# Mutations in a minibinder for a UPF0175 family protein

The target was a UPF0175 family protein from Euryarchaeota.

Target sequence: MDMVKAEVKLPESFLTTLKVRKEELDLFIRRSLAVELYRDGQLSLGKAAELAGLDRWEMLQLLNEKEVPLHYTASDAEKDLKTLKEVPNL

Starting binder sequence: MSNKEKIRKRFLKALKVLKEKFPEEEVLGVIRLKNMFKDGMENPDEEDVEKFIKMLEYVGEVSPELIELFAKIVLNQ

Predicted complex (target, then binder):
């Protein structure tokens, strides 16, 4: 993944308030950004996971912890219902 | 038969059993989650299934009873 560097100034008291160690700040920022961009519909699950440095499983877990609804379209629902109907009865 | 093929067959068996025993909406929750992982669940190993079960507990919106039965069938417990 190609990376871009940016500097962000945060109040030092943020570390105490957020309960985040200084060495963990990069991941905290990237994961917070990934969550919000996913919530806003600007990143797919895969792109949000890439930004957060997580696999799809880990990203879904993070979204659940943050109470972010998973995106699910009517087309997705129609496909899933068709899949369910194709499962043979027992 | 490979372990992954056995797991795939047990996954299908689990869906058949769940379809009989649980509301359609709950079984749809399992299918929804499987399809969101695409490649990760087309040919799962046991570790993949264990991660899937954890995610069912968090985001699947399905009963604990369903999850227990699913796990029993797919993991052959």
């Amino acid at each position: 993944m190609d990376m871009v560097k940016a500097e962000v100034k945060l109040p030092e008291s943020f570390l105490t308030t957020l309960k985040v160690r200084k060495e963990e700040l990069d991941l905290f920022i990237r994961r917070s950004l990934a969550v919000e961009l996913y919530r806003d519909g600007q990143l797919s699950l895969g792109k949000a996971a890439e930004l957060a440095g997580l696999d799809r499983w880990e990203m879904l877990q993070l979204l659940n912890e943050k109470e972010v609804p998973l995106h699910y379209t009517a087309s997705d629902a129609e496909k899933d219902l068709k899949t369910l109907k194709e499962v043979p009865n027992l | 038969m490979s372990n992954k093929e056995k797991i795939r067959k047990r996954f299908l068996k689990a869906l058949k059993v769940l379809k009989e025993k649980f509301p359609e909406e709950e079984v749809l929750g399992v299918i929804r989650l499987k399809n969101m992982f695409k490649d990760g669940m087309e040919n799962p190993d046991e570790e993949d299934v264990e991660k899937f079960i954890k995610m069912l507990e968090y985001v699947g919106e399905v009963s604990p009873e369903l999850i227990e039965l699913f796990a029993k069938i797919v993991l052959n417990q």

All structures and binding changes here were computed by a structure prediction model, and none was measured.

## Variant 1: K51D

Binder K51, on helix 3, lay against target W57 and was changed to aspartate. Predicted binding was greatly reduced relative to the starting design. The model could not place this variant reliably, so its contacts were unknown. A long, positive lysine suits the surface of a tryptophan ring, and a short, negative aspartate probably made a poor partner for it.

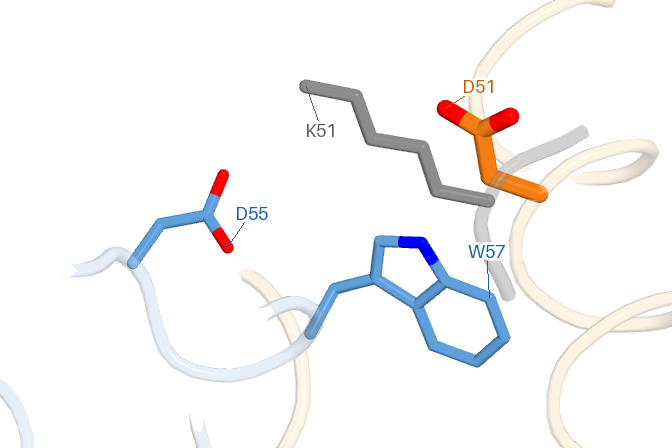
K51D near target D55 and W57, with the old side chain in gray, the new one in orange and target residues in blue. Only one of the repeated predictions is pictured each time, with dashes for its possible hydrogen bonds; the text counts only contacts that most of the models share.

## Variant 2: M36D

On binder helix 2, aspartate replaced M36, which had touched target L70. The variant ranked far worse than the starting design and had no dependable bound arrangement. The likely cost was moving a charged group out of water and against a leucine, where methionine had offered a flexible, nonpolar surface.

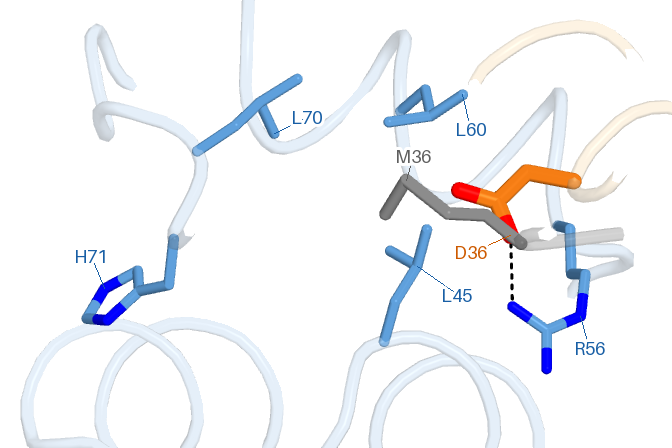
M36D among target L45, R56, L60, L70 and H71.

## Variant 3: K16I

Binder K16, on helix 1, rested on P88 and L90 in the target's C-terminal tail. With isoleucine in its place, predicted binding was essentially unchanged, and the mutation was not kept. I16 touched the same residues, although binder V17 lost contact with target L90. The positive charge at position 16 therefore seemed dispensable.

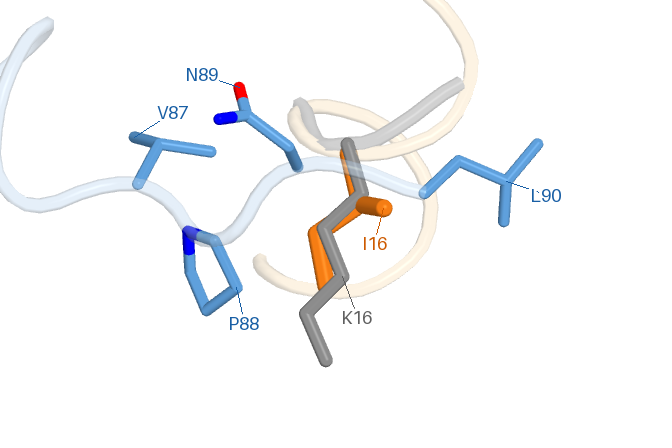
K16I beside target V87, P88, N89 and L90.

## Variant 4: K16R and V59T

Arginine replaced binder K16, next to target P88 and L90, while threonine replaced V59, a helix 3 residue touching target N64 and L70. Computed binding went down sharply from the starting design, and no trustworthy complex emerged. Arginine preserves charge, whereas threonine swaps one of valine's methyl groups for a hydroxyl. Added polarity beside target L70 was a plausible cause, but neither mutation was tested alone.

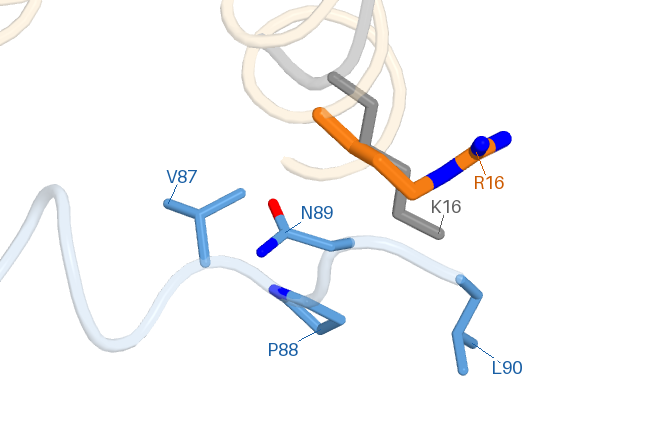
K16R with target V87, P88, N89 and L90.

## Variant 5: M55F

M55, on binder helix 3, nestled against target W57 and L60 and was mutated to phenylalanine. Predicted affinity decreased greatly, leaving the starting sequence as the best design so far. The binder's placement became uncertain. Both side chains are hydrophobic, so shape was the likelier problem: a rigid ring may not have fitted where methionine could bend.

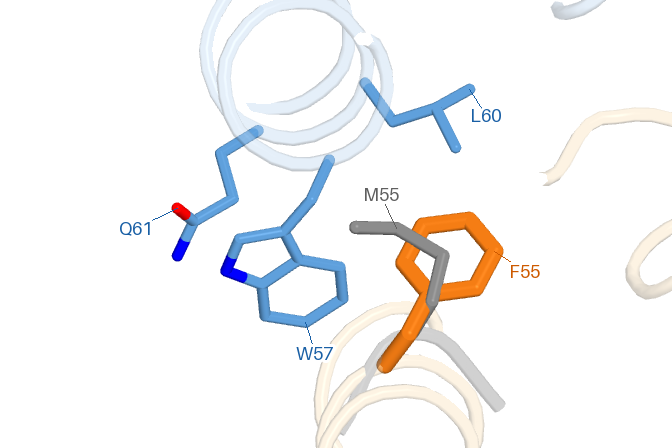
M55F next to target W57, L60 and Q61.

## Variant 6: F37I and Y58T

Two aromatic binder residues became smaller, branched ones. F37 on helix 2, which touched target R56, W57 and L60, became isoleucine, and Y58 on helix 3, which touched target N64, became threonine. Predicted binding was greatly improved, and both mutations were carried forward in the best design so far.

I37 touched only W57, T58 stayed against N64, and binder K38 gained packing against target R56. Removing bulk may have let the surfaces settle together more comfortably, although this variant alone could not divide the credit between the mutations.

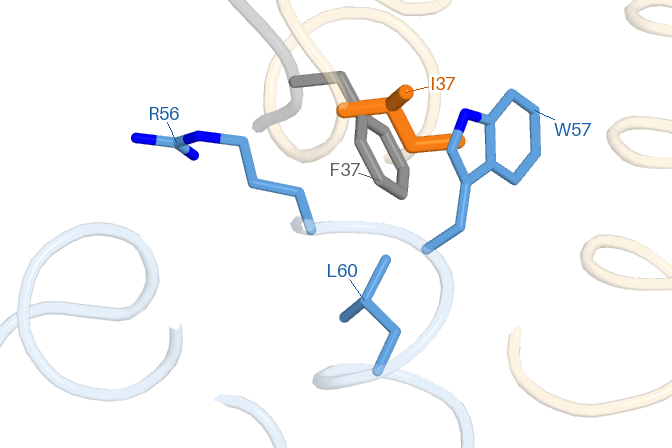
F37I alongside target R56, W57 and L60.

## Variant 7: L15W and V59W

Tryptophan replaced both binder L15, which met target V87 from helix 1, and binder V59, which met target N64 and L70. This variant ranked far worse than the best design so far. The model gave no convincing docked structure. Either large ring could have crowded a site suited to a smaller aliphatic residue, but their effects could not be separated.

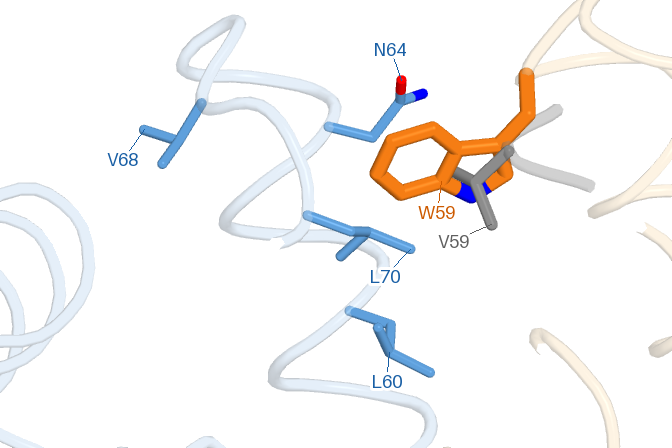
V59W near target L60, N64, V68 and L70.

## Variant 8: F22Y and T58Y

Binder F22, a loop residue with no consistent target contact, became tyrosine, and binder T58, beside target N64, reverted to tyrosine. Computed binding went down steeply, and neither change was kept.

Y58 still touched N64, but binder V59 lost its contact with that residue, and binder M55 gained one with target Q61. The larger ring may have altered how helix 3 sat on the target. This suggested a preference for threonine at 58, though an indirect effect of F22Y remained possible.

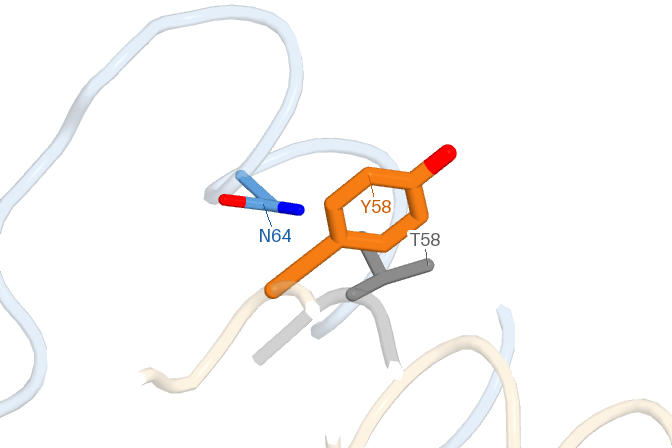
T58Y beside target N64.

## Variant 9: E20D and K38M

Binder E20, on helix 1 against target L90, was shortened to aspartate. Methionine replaced binder K38, a loop residue that lay against target R56 despite their shared positive charge. There was a large decrease in predicted affinity, with no reliable structure to explain it. Removing a like-charge pair might have been expected to help, but any such benefit was apparently outweighed by other effects of one or both mutations.

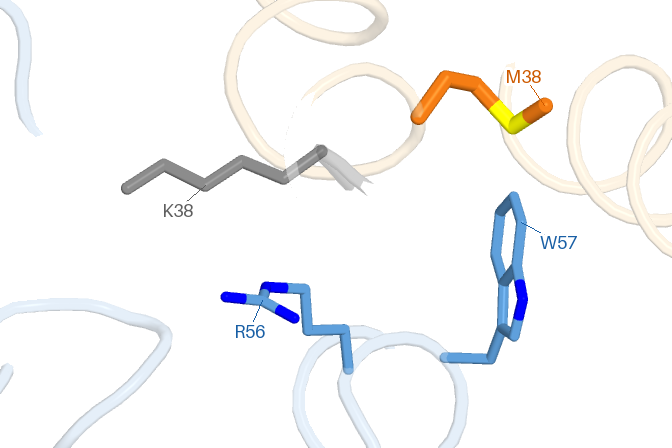
K38M with target R56 and W57.

## Variant 10: M36D and I37F

In the best design so far, binder M36 touched target L70 and hydrogen-bonded through its backbone to target R56, while binder I37 touched target W57. They became aspartate and phenylalanine, respectively. Predicted binding was much reduced, and the binding mode was left unresolved. This agreed with the earlier result for M36D alone, although the restored ring at 37 may have added to the cost.

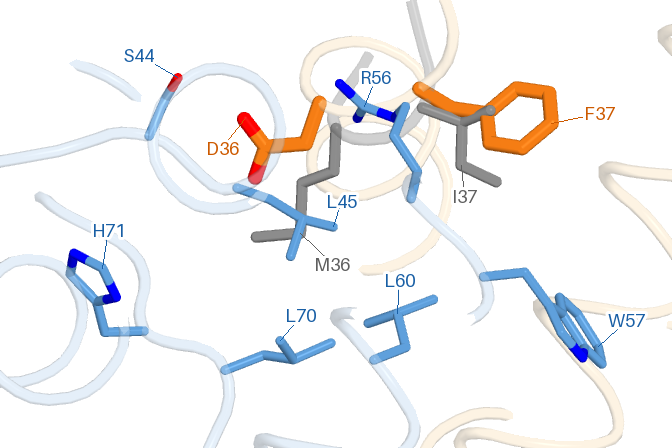
M36D and I37F among target S44, L45, R56, W57, L60, L70 and H71.

## Variant 11: L15K

Binder L15, the helix 1 partner of target V87, was changed to lysine. The variant ranked far worse than the best design so far, and the model could not settle on how it docked. Lysine probably disrupted a small hydrophobic contact by replacing leucine's branched, nonpolar end with a longer, charged one.

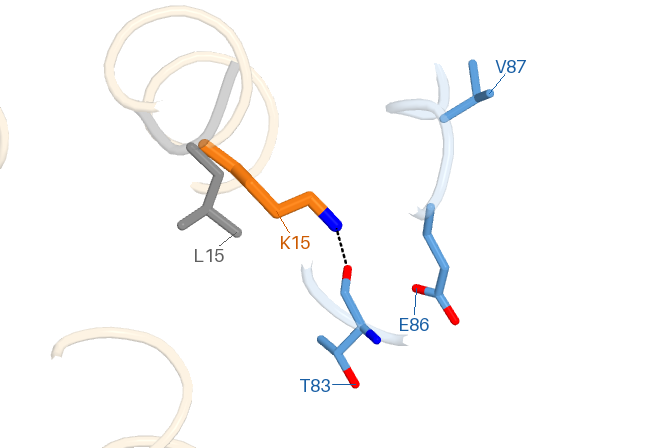
L15K near target T83, E86 and V87.

## Variant 12: K19M

Binder K19, on helix 1, lay along target L84 and V87 and hydrogen-bonded to their backbones and to target N89. When it became methionine, computed binding went down greatly, and the mutation was dropped.

M19 instead touched target L81, L84 and K85. Binder L15 moved from target V87 to L84, and binder K16 left target P88 and L90 to take over the backbone hydrogen bonds to L84 and V87. That takeover suggested a site favoring an amino group, though supplying one from position 16 did not compensate.

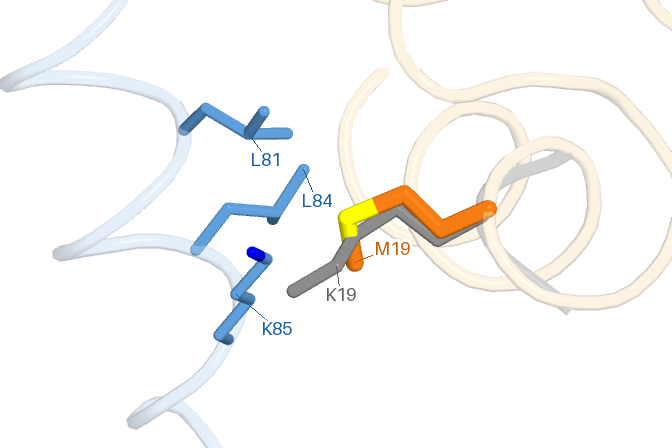
K19M with target L81, L84 and K85, the old binder overlaid on the new pose.

## Variant 13: K16T

Binder K16, resting on target P88 and L90, was changed to threonine. Predicted affinity increased, and T16 joined I37 and T58 in the best design so far.

T16 hydrogen-bonded to the backbone of target P88 and touched N89 and L90, while binder L12 gained contact with P88. Isoleucine, also branched but lacking a hydroxyl, had made little difference here. The new hydrogen bond, perhaps helped by threonine's smaller size, was thus a likely source of the gain.

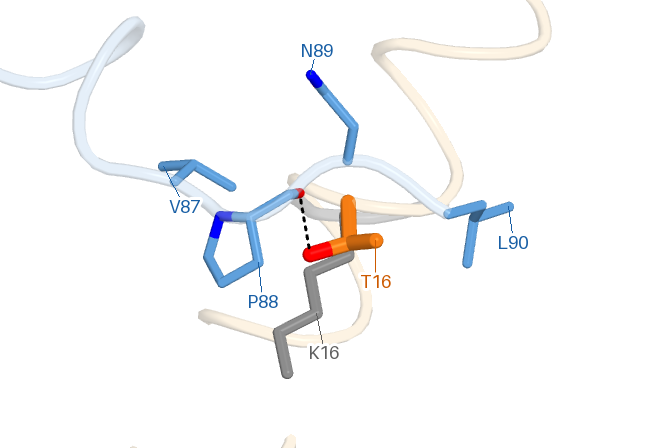
K16T beside target V87, P88, N89 and L90.

## Variant 14: K19M with T16 present

Methionine again replaced binder K19, which still hydrogen-bonded to target L84, V87 and N89. Against the best design so far, predicted binding was sharply reduced. This time no credible bound structure was found. Methionine's side chain cannot donate those hydrogen bonds, and the absence of a substitute lysine at 16 may explain why the earlier rearrangement was not seen.

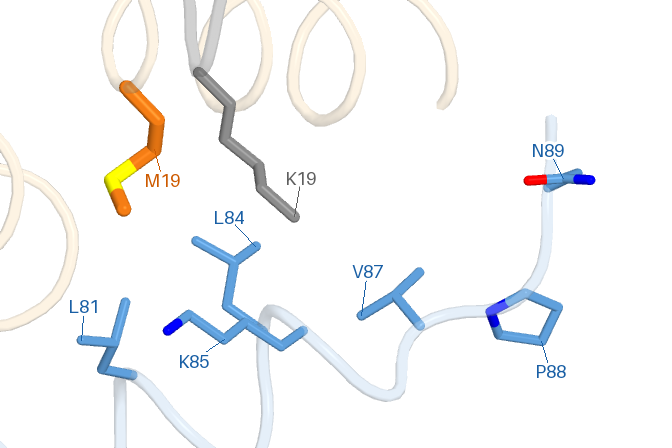
K19M among target L81, L84, K85, V87, P88 and N89.

## Variant 15: I37F

Binder I37, against target W57, reverted to phenylalanine with no accompanying mutation. The variant ranked far worse, so isoleucine stayed.

F37 again reached target R56, W57 and L60, but binder K38 lost its packing against R56, and binder T58 lost contact with target N64. The ring apparently made its own contacts at the expense of the wider fit. This variant isolated position 37 and showed that the model preferred isoleucine, at least with T16 and T58 present.

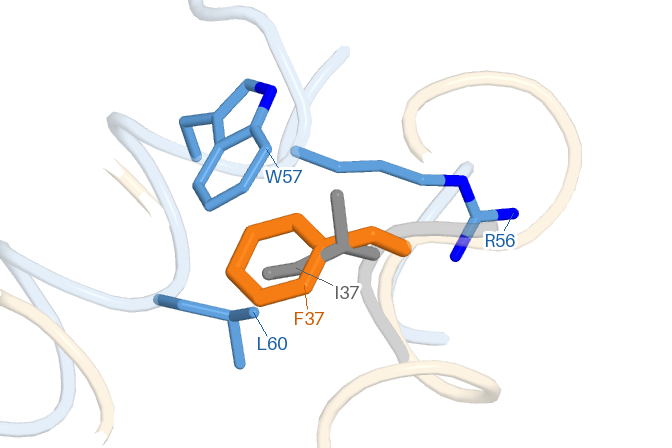
I37F next to target R56, W57 and L60.

## Variant 16: G40F and K51V

Binder G40, a loop residue that only grazed target W57, became phenylalanine, and binder K51, which lay against the same tryptophan, became valine. Computed binding went down, and the pair was not kept.

The binder shifted on the target. F40 reached target L45, A49, R56 and L60, and V51 retained W57. Binder N35, M36 and I37 gained packing against target D80, Y72 and L45, respectively. However, binder L12 lost target V87 and P88, and T16 lost its hydrogen bond to P88. The new packing seemed to come at the cost of the hold on the target's tail, though neither mutation could be singled out.

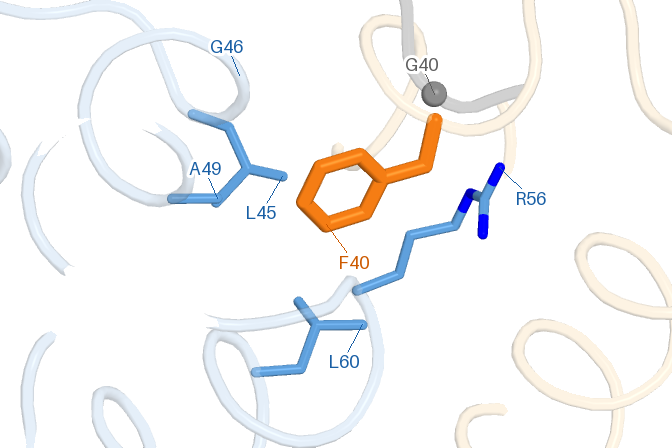
G40F with target L45, G46, A49, R56 and L60, the old binder overlaid on the new pose.

## Variant 17: V59I and K72E

Isoleucine replaced binder V59, beside target N64 and L70, and glutamate replaced binder K72, a helix 4 residue without a regular target contact. Predicted affinity fell far below that of the best design so far.

Despite being larger, I59 only brushed L70 and no longer touched N64, while E72 made no lasting contact. Position 59 may have required valine's particular shape, but the charge reversal at 72 could also have acted indirectly.

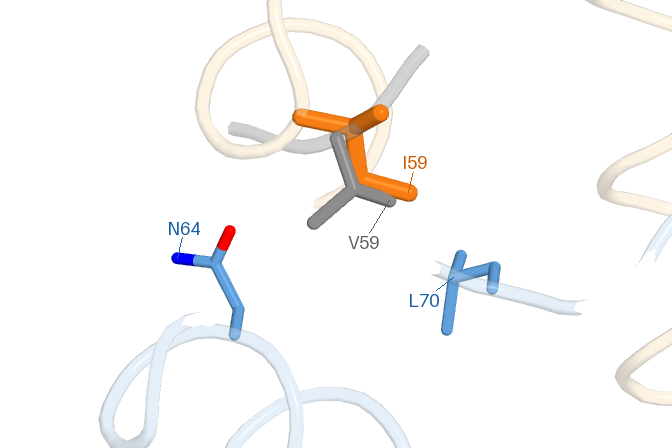
V59I near target N64 and L70.

## Variant 18: K19W

Tryptophan replaced binder K19, the hydrogen-bond donor to target N89 and to the backbones of L84 and V87. Computed binding went down heavily from the best design so far, and the variant's position on the target was uncertain. As with methionine, the probable cause was the loss of a flexible amino tip able to reach several acceptors, here perhaps compounded by bulk.

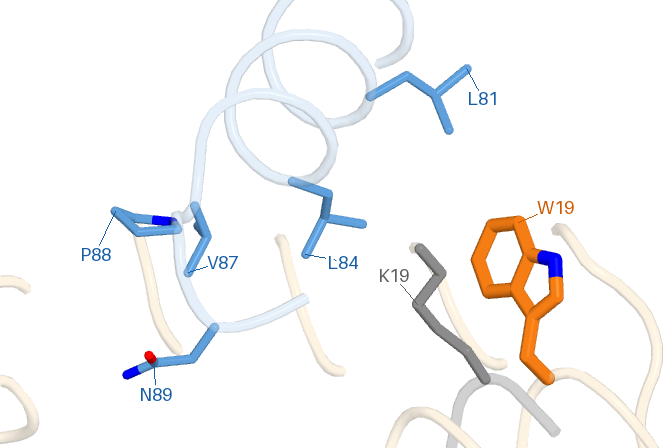
K19W among target L81, L84, V87, P88 and N89.

## The final design and what the predictions favored

The best design overall was variant 13, carrying K16T, F37I and Y58T. It ranked far better than the starting design, and its interface was predicted with confidence.

Final binder sequence: MSNKEKIRKRFLKALTVLKEKFPEEEVLGVIRLKNMIKDGMENPDEEDVEKFIKMLETVGEVSPELIELFAKIVLNQ

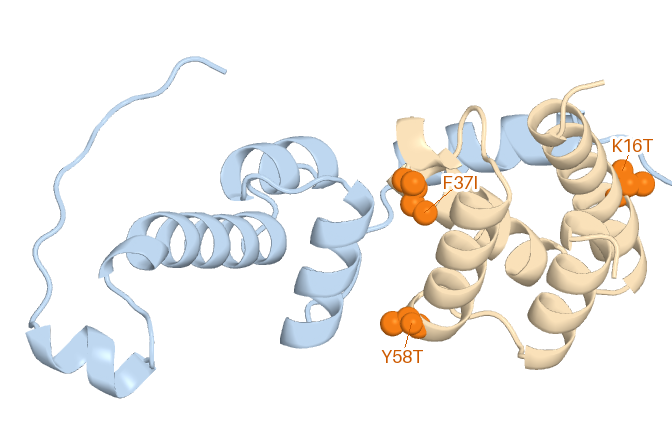
The whole final complex, with the target in pale blue, the binder in pale orange and side chains that differ from the start as orange spheres.

At the target's C-terminal tail, the predictions favored hydrogen-bond donors flanked by nonpolar residues on binder helix 1. Lysine at 19 and threonine at 16 engaged the target's backbone, while L12 and L15 covered target V87.

Along binder helix 2, V27, L28 and I31 gathered around target L84, R32 hydrogen-bonded to the backbone of target L70, and N35 hydrogen-bonded to target D80. These positions were never mutated, so their preferences remained untested.

Around target W57, L60, N64 and L70, the predictions favored flexible or modestly sized binder side chains: methionine at 36 and 55, isoleucine at 37 and lysine at 51. Threonine at 58 and valine at 59 also appeared suitable, though that evidence came only from paired mutations.

The predictions argued against aspartate at binder positions 36 and 51, lysine at 15, hydrophobic replacements for K19, and phenylalanine at 37 or 55. Overall, they favored side chains that fitted the hydrophobic patch without extra bulk and preserved the hydrogen bonds to the target's tail.